# A nanobody against a betaproteobacterial NIPSNAP domain-containing protein

Target, a NIPSNAP domain-containing protein from Betaproteobacteria: MIVEERRYSFQPGKLQVFLQRYAEQGMAVQRQYLPHLLGYYVSEVGPLNQITALWGYPSFSAREQWRAALFADPRWTAFLHEVRPLMTQQECRILKAAPFFEQTLANLLKTDLLPGEDNETSIPQP

Starting nanobody, numbered sequentially rather than by an antibody scheme: EVQLVESGGGLVQAGGSLRLSCAASGSIFRPGIQRWYRQAPGKQRELVASIIAGTYTEYVDSVKGRFTISRDNAENTLYLQMNSLKPEDTAVYYCWDNSYSTSGRAYWGQGTQVTVSS

Predicted structure:
């Protein structure tokens, strides 16, 4: 199990534009391929105009395969083309859970922290 | 509009097996994520199994080694093979699939009842 920490820095005033575009267009497409969003945060203090996103993967190999599928989708590359001009820097790190957090991370990867929006007008009731 | 329809539920004795199917009425837009969820009486719906990018499978610990998720892309059908069934597996089982939407939204099936008698 690995966690990818992604950090994006934005031009002043452009972070909110990015967040809106991501919520409207990018997040649903990204989550169609990447099932384990573990956190999505905005800097409150320290470096401003920055987000930190945490993505879980069962392995490096799974990360490579899932990201390849995502980047083959024209909707994702169109979204990136729209939002990259807002960014000033992109960084990432690959992390492993500390021993005492391994089981907790395993449980988180089996939980949908942001359930997808339904397209259905009705879900069966018992 | 895409519809997902589960089938293959029923009553089975503990230690038995069932195979659930989820047939879709549409064509795949992009390979994505397919899942089975279950909801026992008085409990919240829980994730059981996922298949990601058509190849990678994940399971909740309580079903690992007993259940197998798979997909037949030619027939647009998702499966859950359930072996060594236990009374605690009793629930309504739902399929979930985000492969048919151009917006990235997922569709839910209507559910199929699985009852495991002791």
């Amino acid at each position: 199990m690995i966690v990818e920490e992604r950090r994006y820095s934005f031009q002043p005033g452009k972070l909110q534009v990015f967040l809106q575009r991501y919520a409207e267009q990018g997040m649903a497409v990204q989550r169609q391929y990447l099932p384990h969003l573990l956190g999505y945060y905005v800097s409150e203090v320290g470096p401003l105009n920055q987000i930190t996103a945490l993505w879980g993967y069962p392995s490096f190999s799974a990360r490579e395969q899932w990201r390849a599928a995502l980047f083959a989708d024209p909707r994702w590359t169109a979204f990136l083309h729209e939002v990259r001009p807002l960014m000033t820097q992109q960084e990432c790190r690959i992390l492993k859970a500390a021993p005492f957090f391994e089981q907790t991370l395993a449980n988180l990867l089996k939980t949908d922290l942001l359930p997808g929006e339904d397209n259905e007008t009705s879900i069966p009731q018992p | 509009e895409v519809q997902l329809v589960e089938s293959g539920g029923g009553l089975v004795q503990a230690g038995g097996s069932l195979r659930l199917s989820c047939a879709a009425s549409g064509s795949i837009f992009r390979p994505g994520i397919q899942r089975w969820y279950r909801q026992a009486p008085g409990k919240q719906r829980e994730l059981v199994a996922s298949i990601i990018a058509g190849t990678y499978t994940e399971y909740v610990d309580s079903v690992k080694g007993r259940f197998t998720i798979s997909r037949d892309n030619a027939e647009n059908t998702l499966y859950l093979q359930m072996n060594s069934l236990k009374p605690e597996d009793t629930a309504v089982y739902y399929c979930w699939d985000n492969s048919y939407s151009t917006s990235g939204r997922a569709y839910w099936g209507q559910g199929t009842q699985v009852t495991v008698s002791s």

All structures and verdicts here came from computed predictions, not from measurements.

## The CDR loops around target Gln32 and Trp66

The first mutant carried Asn98→Gln and Ser99→Lys in the binder's CDR3. Predicted verdict: strongly destabilizing for binding. In the starting design, Asn98 lay against target Gln32 and shared a backbone hydrogen bond with it, while Ser99 only grazed that residue. The mutant could not be placed reliably on the target, so it offered no new contacts to read. The longer side chains may have crowded the site, but neither change was tested separately. The starting design remained the reference.

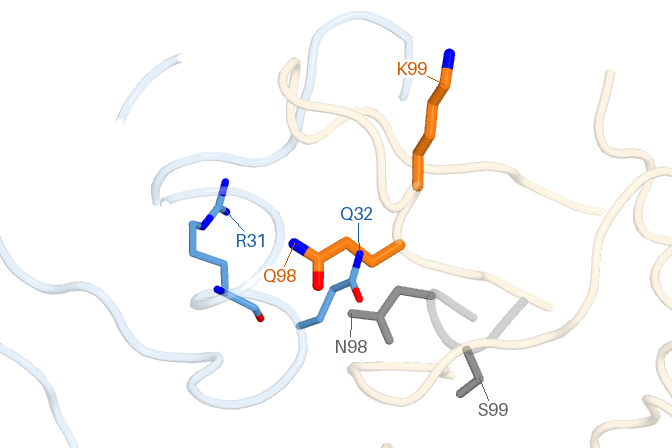
Asn98→Gln and Ser99→Lys beside target Arg31 and Gln32, with old side chains in gray, new ones in orange and target residues in blue. Here and below, any dashes link polar atoms that lie close in one sampled model; the text follows the consensus of the predictions, so the two can differ.

For Gly32→Glu in CDR1, the call was that predicted binding went sharply down. Binder Gly32 had made only glancing contact with target Gln32, and the mutant had no dependable bound arrangement. Glycine fits tight spaces and allows backbone angles that other residues resist, and either property could have mattered here. The change was dropped.

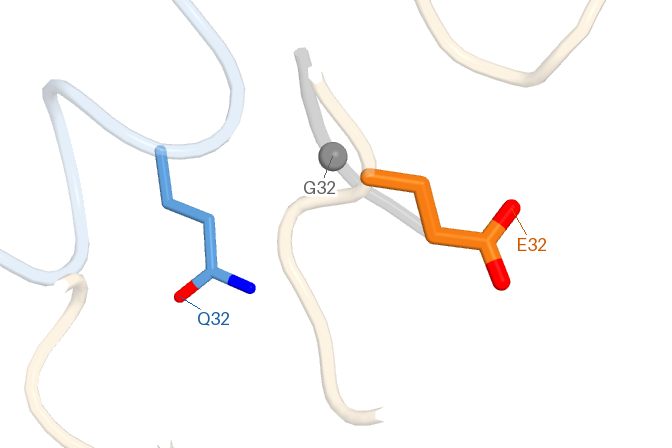
Gly32→Glu near target Gln32, with the mutant laid onto the earlier design's pose.

In the modelled complex, Ala53→Asn in CDR2 with Ser103→Thr in CDR3 was affinity-enhancing. Ala53 had just brushed target Trp66, whereas Asn53 formed a hydrogen bond to the backbone of target Tyr33. Thr103 kept serine's faint contacts with target Ala28 and Arg75 and added one with Val29. In the binder framework, Tyr37 gained a hydrogen bond to target Asp112. An amide can satisfy an exposed backbone group as a methyl cannot, which made Asn53 a plausible contributor, although its effect was not isolated. Both changes were carried into the new reference.

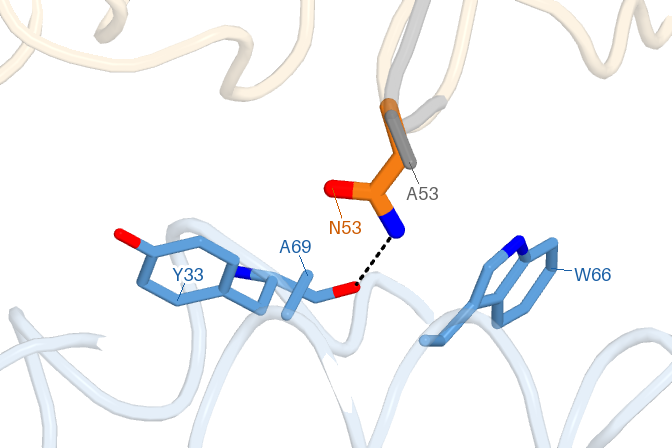
Ala53→Asn with target Tyr33, Trp66 and Ala69.

The mutant combining Ile52→Asn in CDR2 with Thr103→Asn in CDR3 was expected to bind less tightly than the reference. Ile52 had rested on target Pro35 and Trp66. Asn52 kept the tryptophan contact and hydrogen-bonded to the backbone of target Tyr33, but left the proline, while Asn103 merely skimmed target Ala28. The binder shifted, bringing its Tyr56 against target Ala62 and its Asn98 into a hydrogen bond with the backbone of target Arg31. One reading was that extra polar contacts did not repay the loss of hydrophobic cover over the proline and tryptophan rings. Neither change was kept.

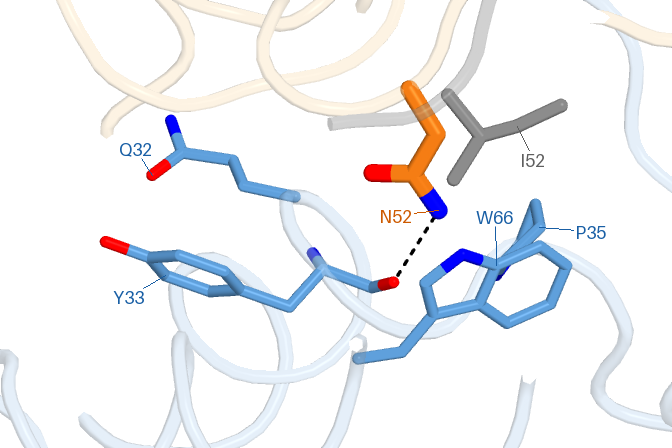
Ile52→Asn with target Gln32, Tyr33, Pro35 and Trp66.

## CDR1 and the base of CDR3

Next came Pro31→Val in CDR1 with Ala106→Gly in CDR3. Computed verdict: neutral for binding. Pro31 had no lasting partner, while Val31 settled against target Tyr33. Binder position 106 had no persistent contact in either the reference or the mutant. As the binder moved, its Arg105 met target Asp118 and its Arg30 escaped the like charge of target Arg75, but its Tyr37 lost the hydrogen bond to target Asp112. These gains and losses may have cancelled, and the reference stood.

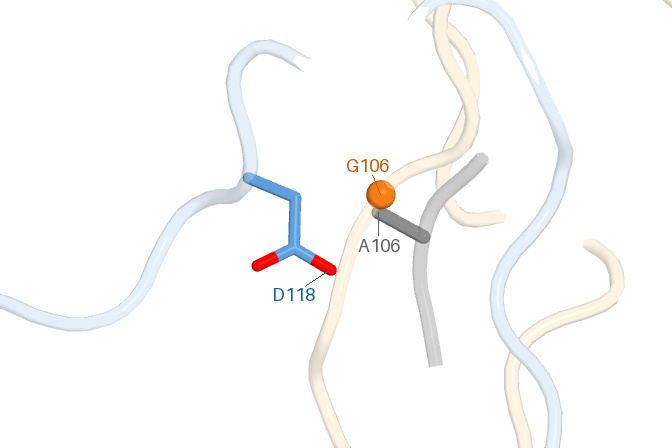
Ala106→Gly beside target Asp118.

The call on Ile33→Val in CDR1 was that predicted binding stayed flat. Binder Ile33 spanned target Gln32 and Pro35, whereas valine, one carbon smaller, reached only Pro35. In this background, the lost contact seemed to cost little. Isoleucine was retained.

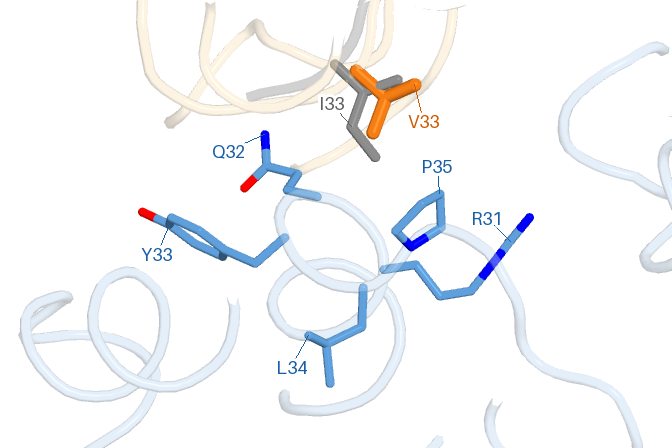
Ile33→Val along the target stretch from Arg31 to Pro35.

For the binder in complex with the target, Gly32→Arg in CDR1 with Ala106→His in CDR3 was predicted to be affinity-reducing. Despite its length, Arg32 made no more than glycine's marginal contact with target Gln32. His106 lay against target Asp118 and hydrogen-bonded to it, where alanine had held no regular partner. Binder Tyr37 again lost its bond to target Asp112. Together with the glutamate result, this suggested that binder position 32 tolerated large charged residues poorly, though histidine could have shared the blame. Both changes were discarded.

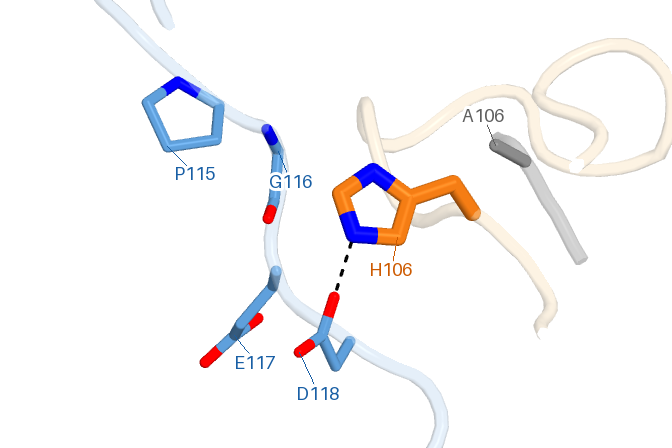
Ala106→His with target Pro115, Gly116, Glu117 and Asp118.

## The flanks at target Lys110, Arg75 and Glu120

Taken alone, Tyr59→Val in CDR2 gave a mutant expected to bind about as tightly as the reference. Both side chains only grazed target Lys110, so the aromatic ring appeared to contribute little directly. Binder Asn98 picked up a hydrogen bond to the backbone of target Arg31 without evident benefit. The reference was unchanged.

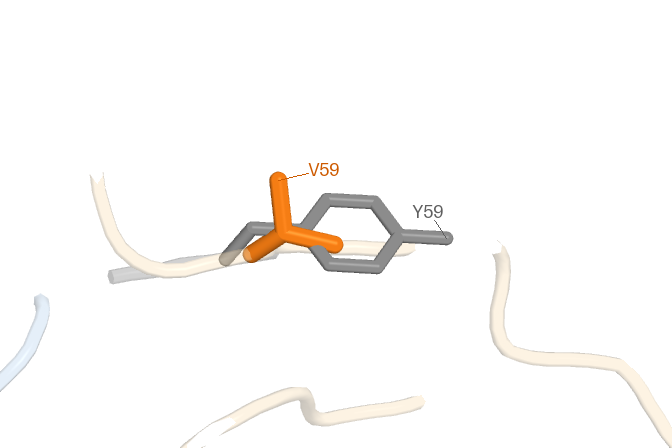
Tyr59→Val, with no target residue near enough to be drawn.

The following mutant carried Phe29→Ser in CDR1. Predicted verdict: stabilizing for binding. Phe29 had leaned on target Arg75, while Ser29 made no sustained contact, so the local picture did not explain the gain. The new interactions appeared in CDR3, where Ser101 and Thr103 each hydrogen-bonded to target Glu120. Removing the bulky ring may have let the neighbouring loops settle differently, presenting those hydroxyls to the carboxylate. This mutant became the reference.

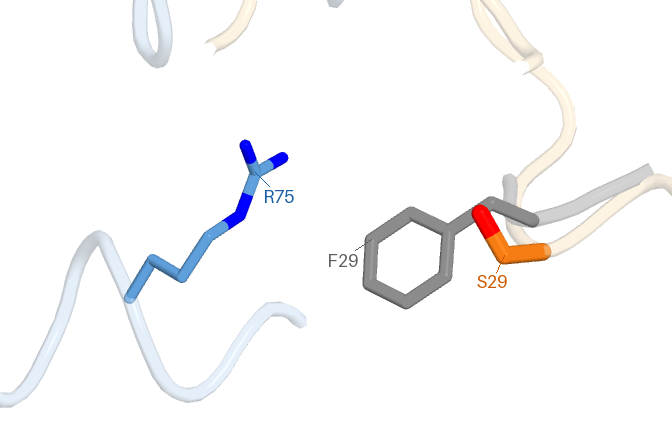
Phe29→Ser beside target Arg75.

With Arg105→Lys in CDR3, computed binding came out flat. Arg105 had lain along target Glu120, but Lys105 only brushed target Glu117, and binder Ser101 and Thr103 both lost their bonds to Glu120. Keeping a positive charge near this acidic stretch may have been enough. The result also cautioned against crediting the previous gain wholly to those hydrogen bonds. Arginine stayed.

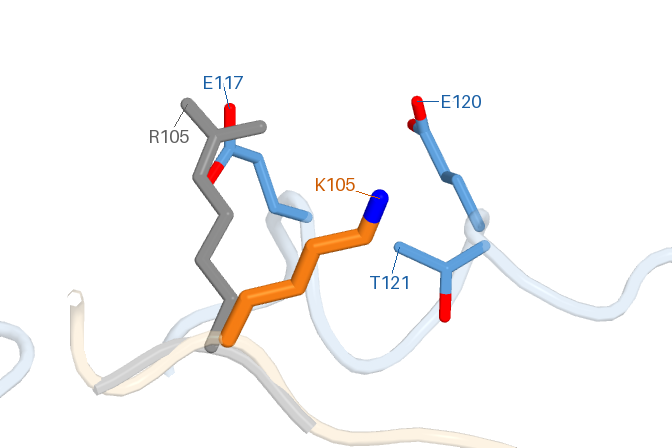
Arg105→Lys with target Glu117, Glu120 and Thr121.

## The target segment from Gln32 to His36

Repeated on the reference that now contained Ser29, Ile33→Val was affinity-reducing in the model. As before, valine held target Pro35 and let go of target Gln32. This time, binder Arg30 also lost its salt bridge to target Asp73, Asn53 came off target Trp66, and Ser101 lost its hydrogen bond to target Glu120. The same small trim thus had different outcomes in two backgrounds, perhaps because the loops now depended more on isoleucine for support. The change was not kept.

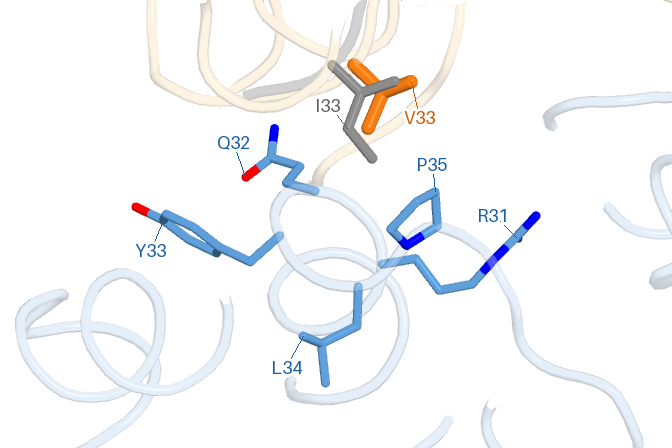
Ile33→Val in the Ser29 background, with target Arg31 through Pro35.

The mutant pairing Ile33→Phe in CDR1 with Tyr59→Ile in CDR2 was expected to bind far less tightly than the reference. Ile33 had fitted against target Gln32 and Pro35, and Tyr59 had scarcely reached target Lys110. No trustworthy placement emerged for the mutant. Since valine had been tolerated at binder position 59, an oversized ring at position 33 was the likelier cause, though this remained an inference. The reference stood.

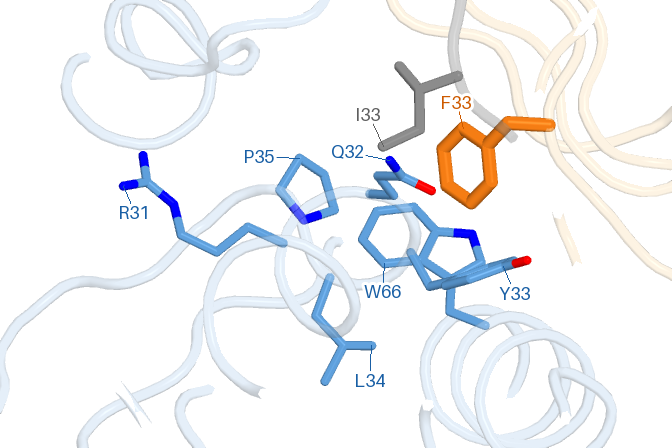
Ile33→Phe with target Arg31 through Pro35 and Trp66.

Another mutant joined Glu58→Gly in CDR2 to Ser101→Thr in CDR3. Computed verdict: strongly destabilizing for binding. Glu58 had hydrogen-bonded to target His36, and Ser101 had made a backbone hydrogen bond with target Gln32 as well as its bond to target Glu120. The mutant's position was too uncertain to assign contacts. Glycine removed the histidine's carboxylate partner, while threonine added a branch close to an engaged backbone, and either could have done the damage. Both were dropped.

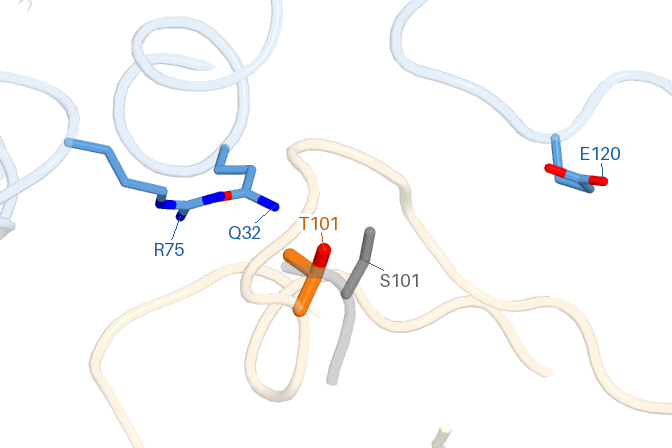
Ser101→Thr with target Gln32, Arg75 and Glu120.

## CDR3 and the target's C-terminal tail

For Tyr59→Phe in CDR2 with Ala106→Gly in CDR3, the call was that predicted binding went up. Phe59, like tyrosine, hardly met target Lys110. Ala106 had rested on target Asp118 in this reference, whereas Gly106 formed backbone-to-backbone hydrogen bonds with target Asp118 and Glu120. Binder Tyr94 gained contact with target Pro124, Trp96 hydrogen-bonded to target Asn119, and Arg105 reached target Ala28, although Ser101 gave up its bonds to target Gln32 and Glu120.

Losing the methyl group may have let the two backbones draw together. However, Gly106 had brought no net gain alongside Val31 in an earlier background, so any benefit apparently depended on context, and a role for Phe59 was not excluded. Both changes entered the reference.

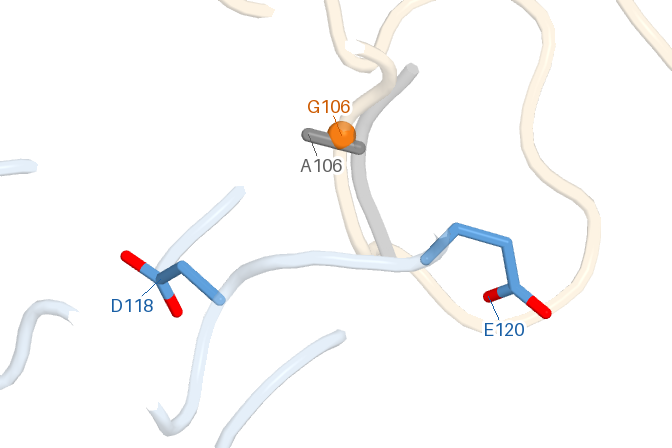
Ala106→Gly with target Asp118 and Glu120.

In the modelled complex, Arg105→Asn with Tyr107→Glu, both in CDR3, was affinity-reducing. Arg105 had stretched across target Ala28, Asp118, Asn119 and Glu120, and Tyr107 had covered target Glu120 and Thr121. Asn105 kept only a light touch on Ala28, and Glu107 found no stable partner. The contacts of binder Tyr94, Trp96 and Thr103 with the tail also disappeared. The pair reduced the packing surface and made the loop more negative beside an acidic segment, which probably loosened the tail. Neither change was kept.

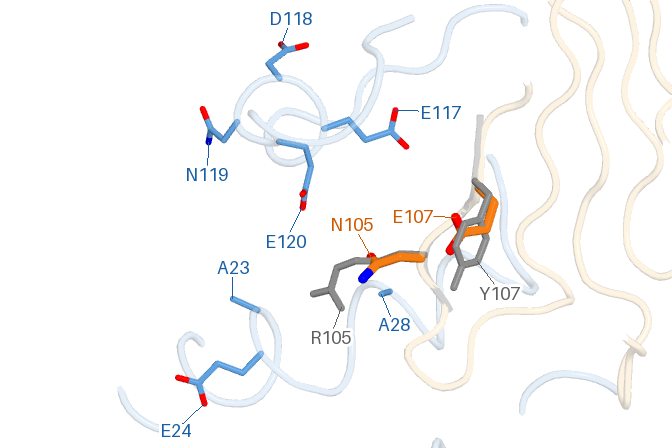
Arg105→Asn and Tyr107→Glu with target Ala23, Glu24, Ala28 and Glu117 through Glu120.

## The whole interface

The best design carried Phe29→Ser, Ala53→Asn, Tyr59→Phe, Ser103→Thr and Ala106→Gly. It was predicted to bind far better than the starting nanobody, with moderate confidence in the modelled interface.

Its sequence: EVQLVESGGGLVQAGGSLRLSCAASGSISRPGIQRWYRQAPGKQRELVASIINGTYTEFVDSVKGRFTISRDNAENTLYLQMNSLKPEDTAVYYCWDNSYSTTGRGYWGQGTQVTVSS

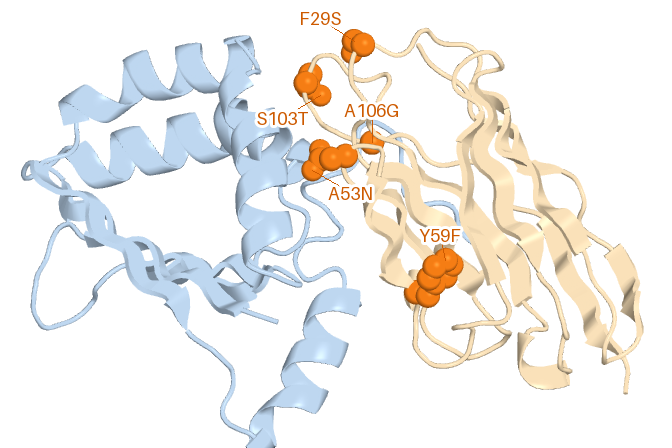
The final complex, with the target in pale blue, the binder in pale orange and side chains that differ from the start as orange spheres.

At the target patch formed by Gln32 through His36 and Trp66, the predictions favored closely fitted hydrophobic side chains bordered by polar ones. Binder Ile33 and Ile52 covered target Pro35, and Ile52 and Tyr56 met target Trp66. Around them, binder Asn53 bonded to the backbone of target Tyr33, Glu58 to target His36, and Asn98 to target Gln32. Salt bridges from binder Arg30 to target Asp73 and from binder Asp61 to target Lys110 flanked the patch, though neither was tested directly.

Along the target's acidic tail, the predictions favored a positive residue at binder position 105, a glycine at 106 able to pair backbones, and aromatic side chains at 94, 96, 107 and 108. Serine was preferred to phenylalanine at binder position 29, while position 59 appeared permissive.

The predictions disfavored mutants that put a large charged residue at binder position 32, made position 52 polar, lengthened residues 98 and 99, removed Glu58 while branching residue 101, or made CDR3 more acidic. Resizing Ile33 was neutral at best. Most of these warnings came from paired changes, so they applied more firmly to the combinations than to any single residue.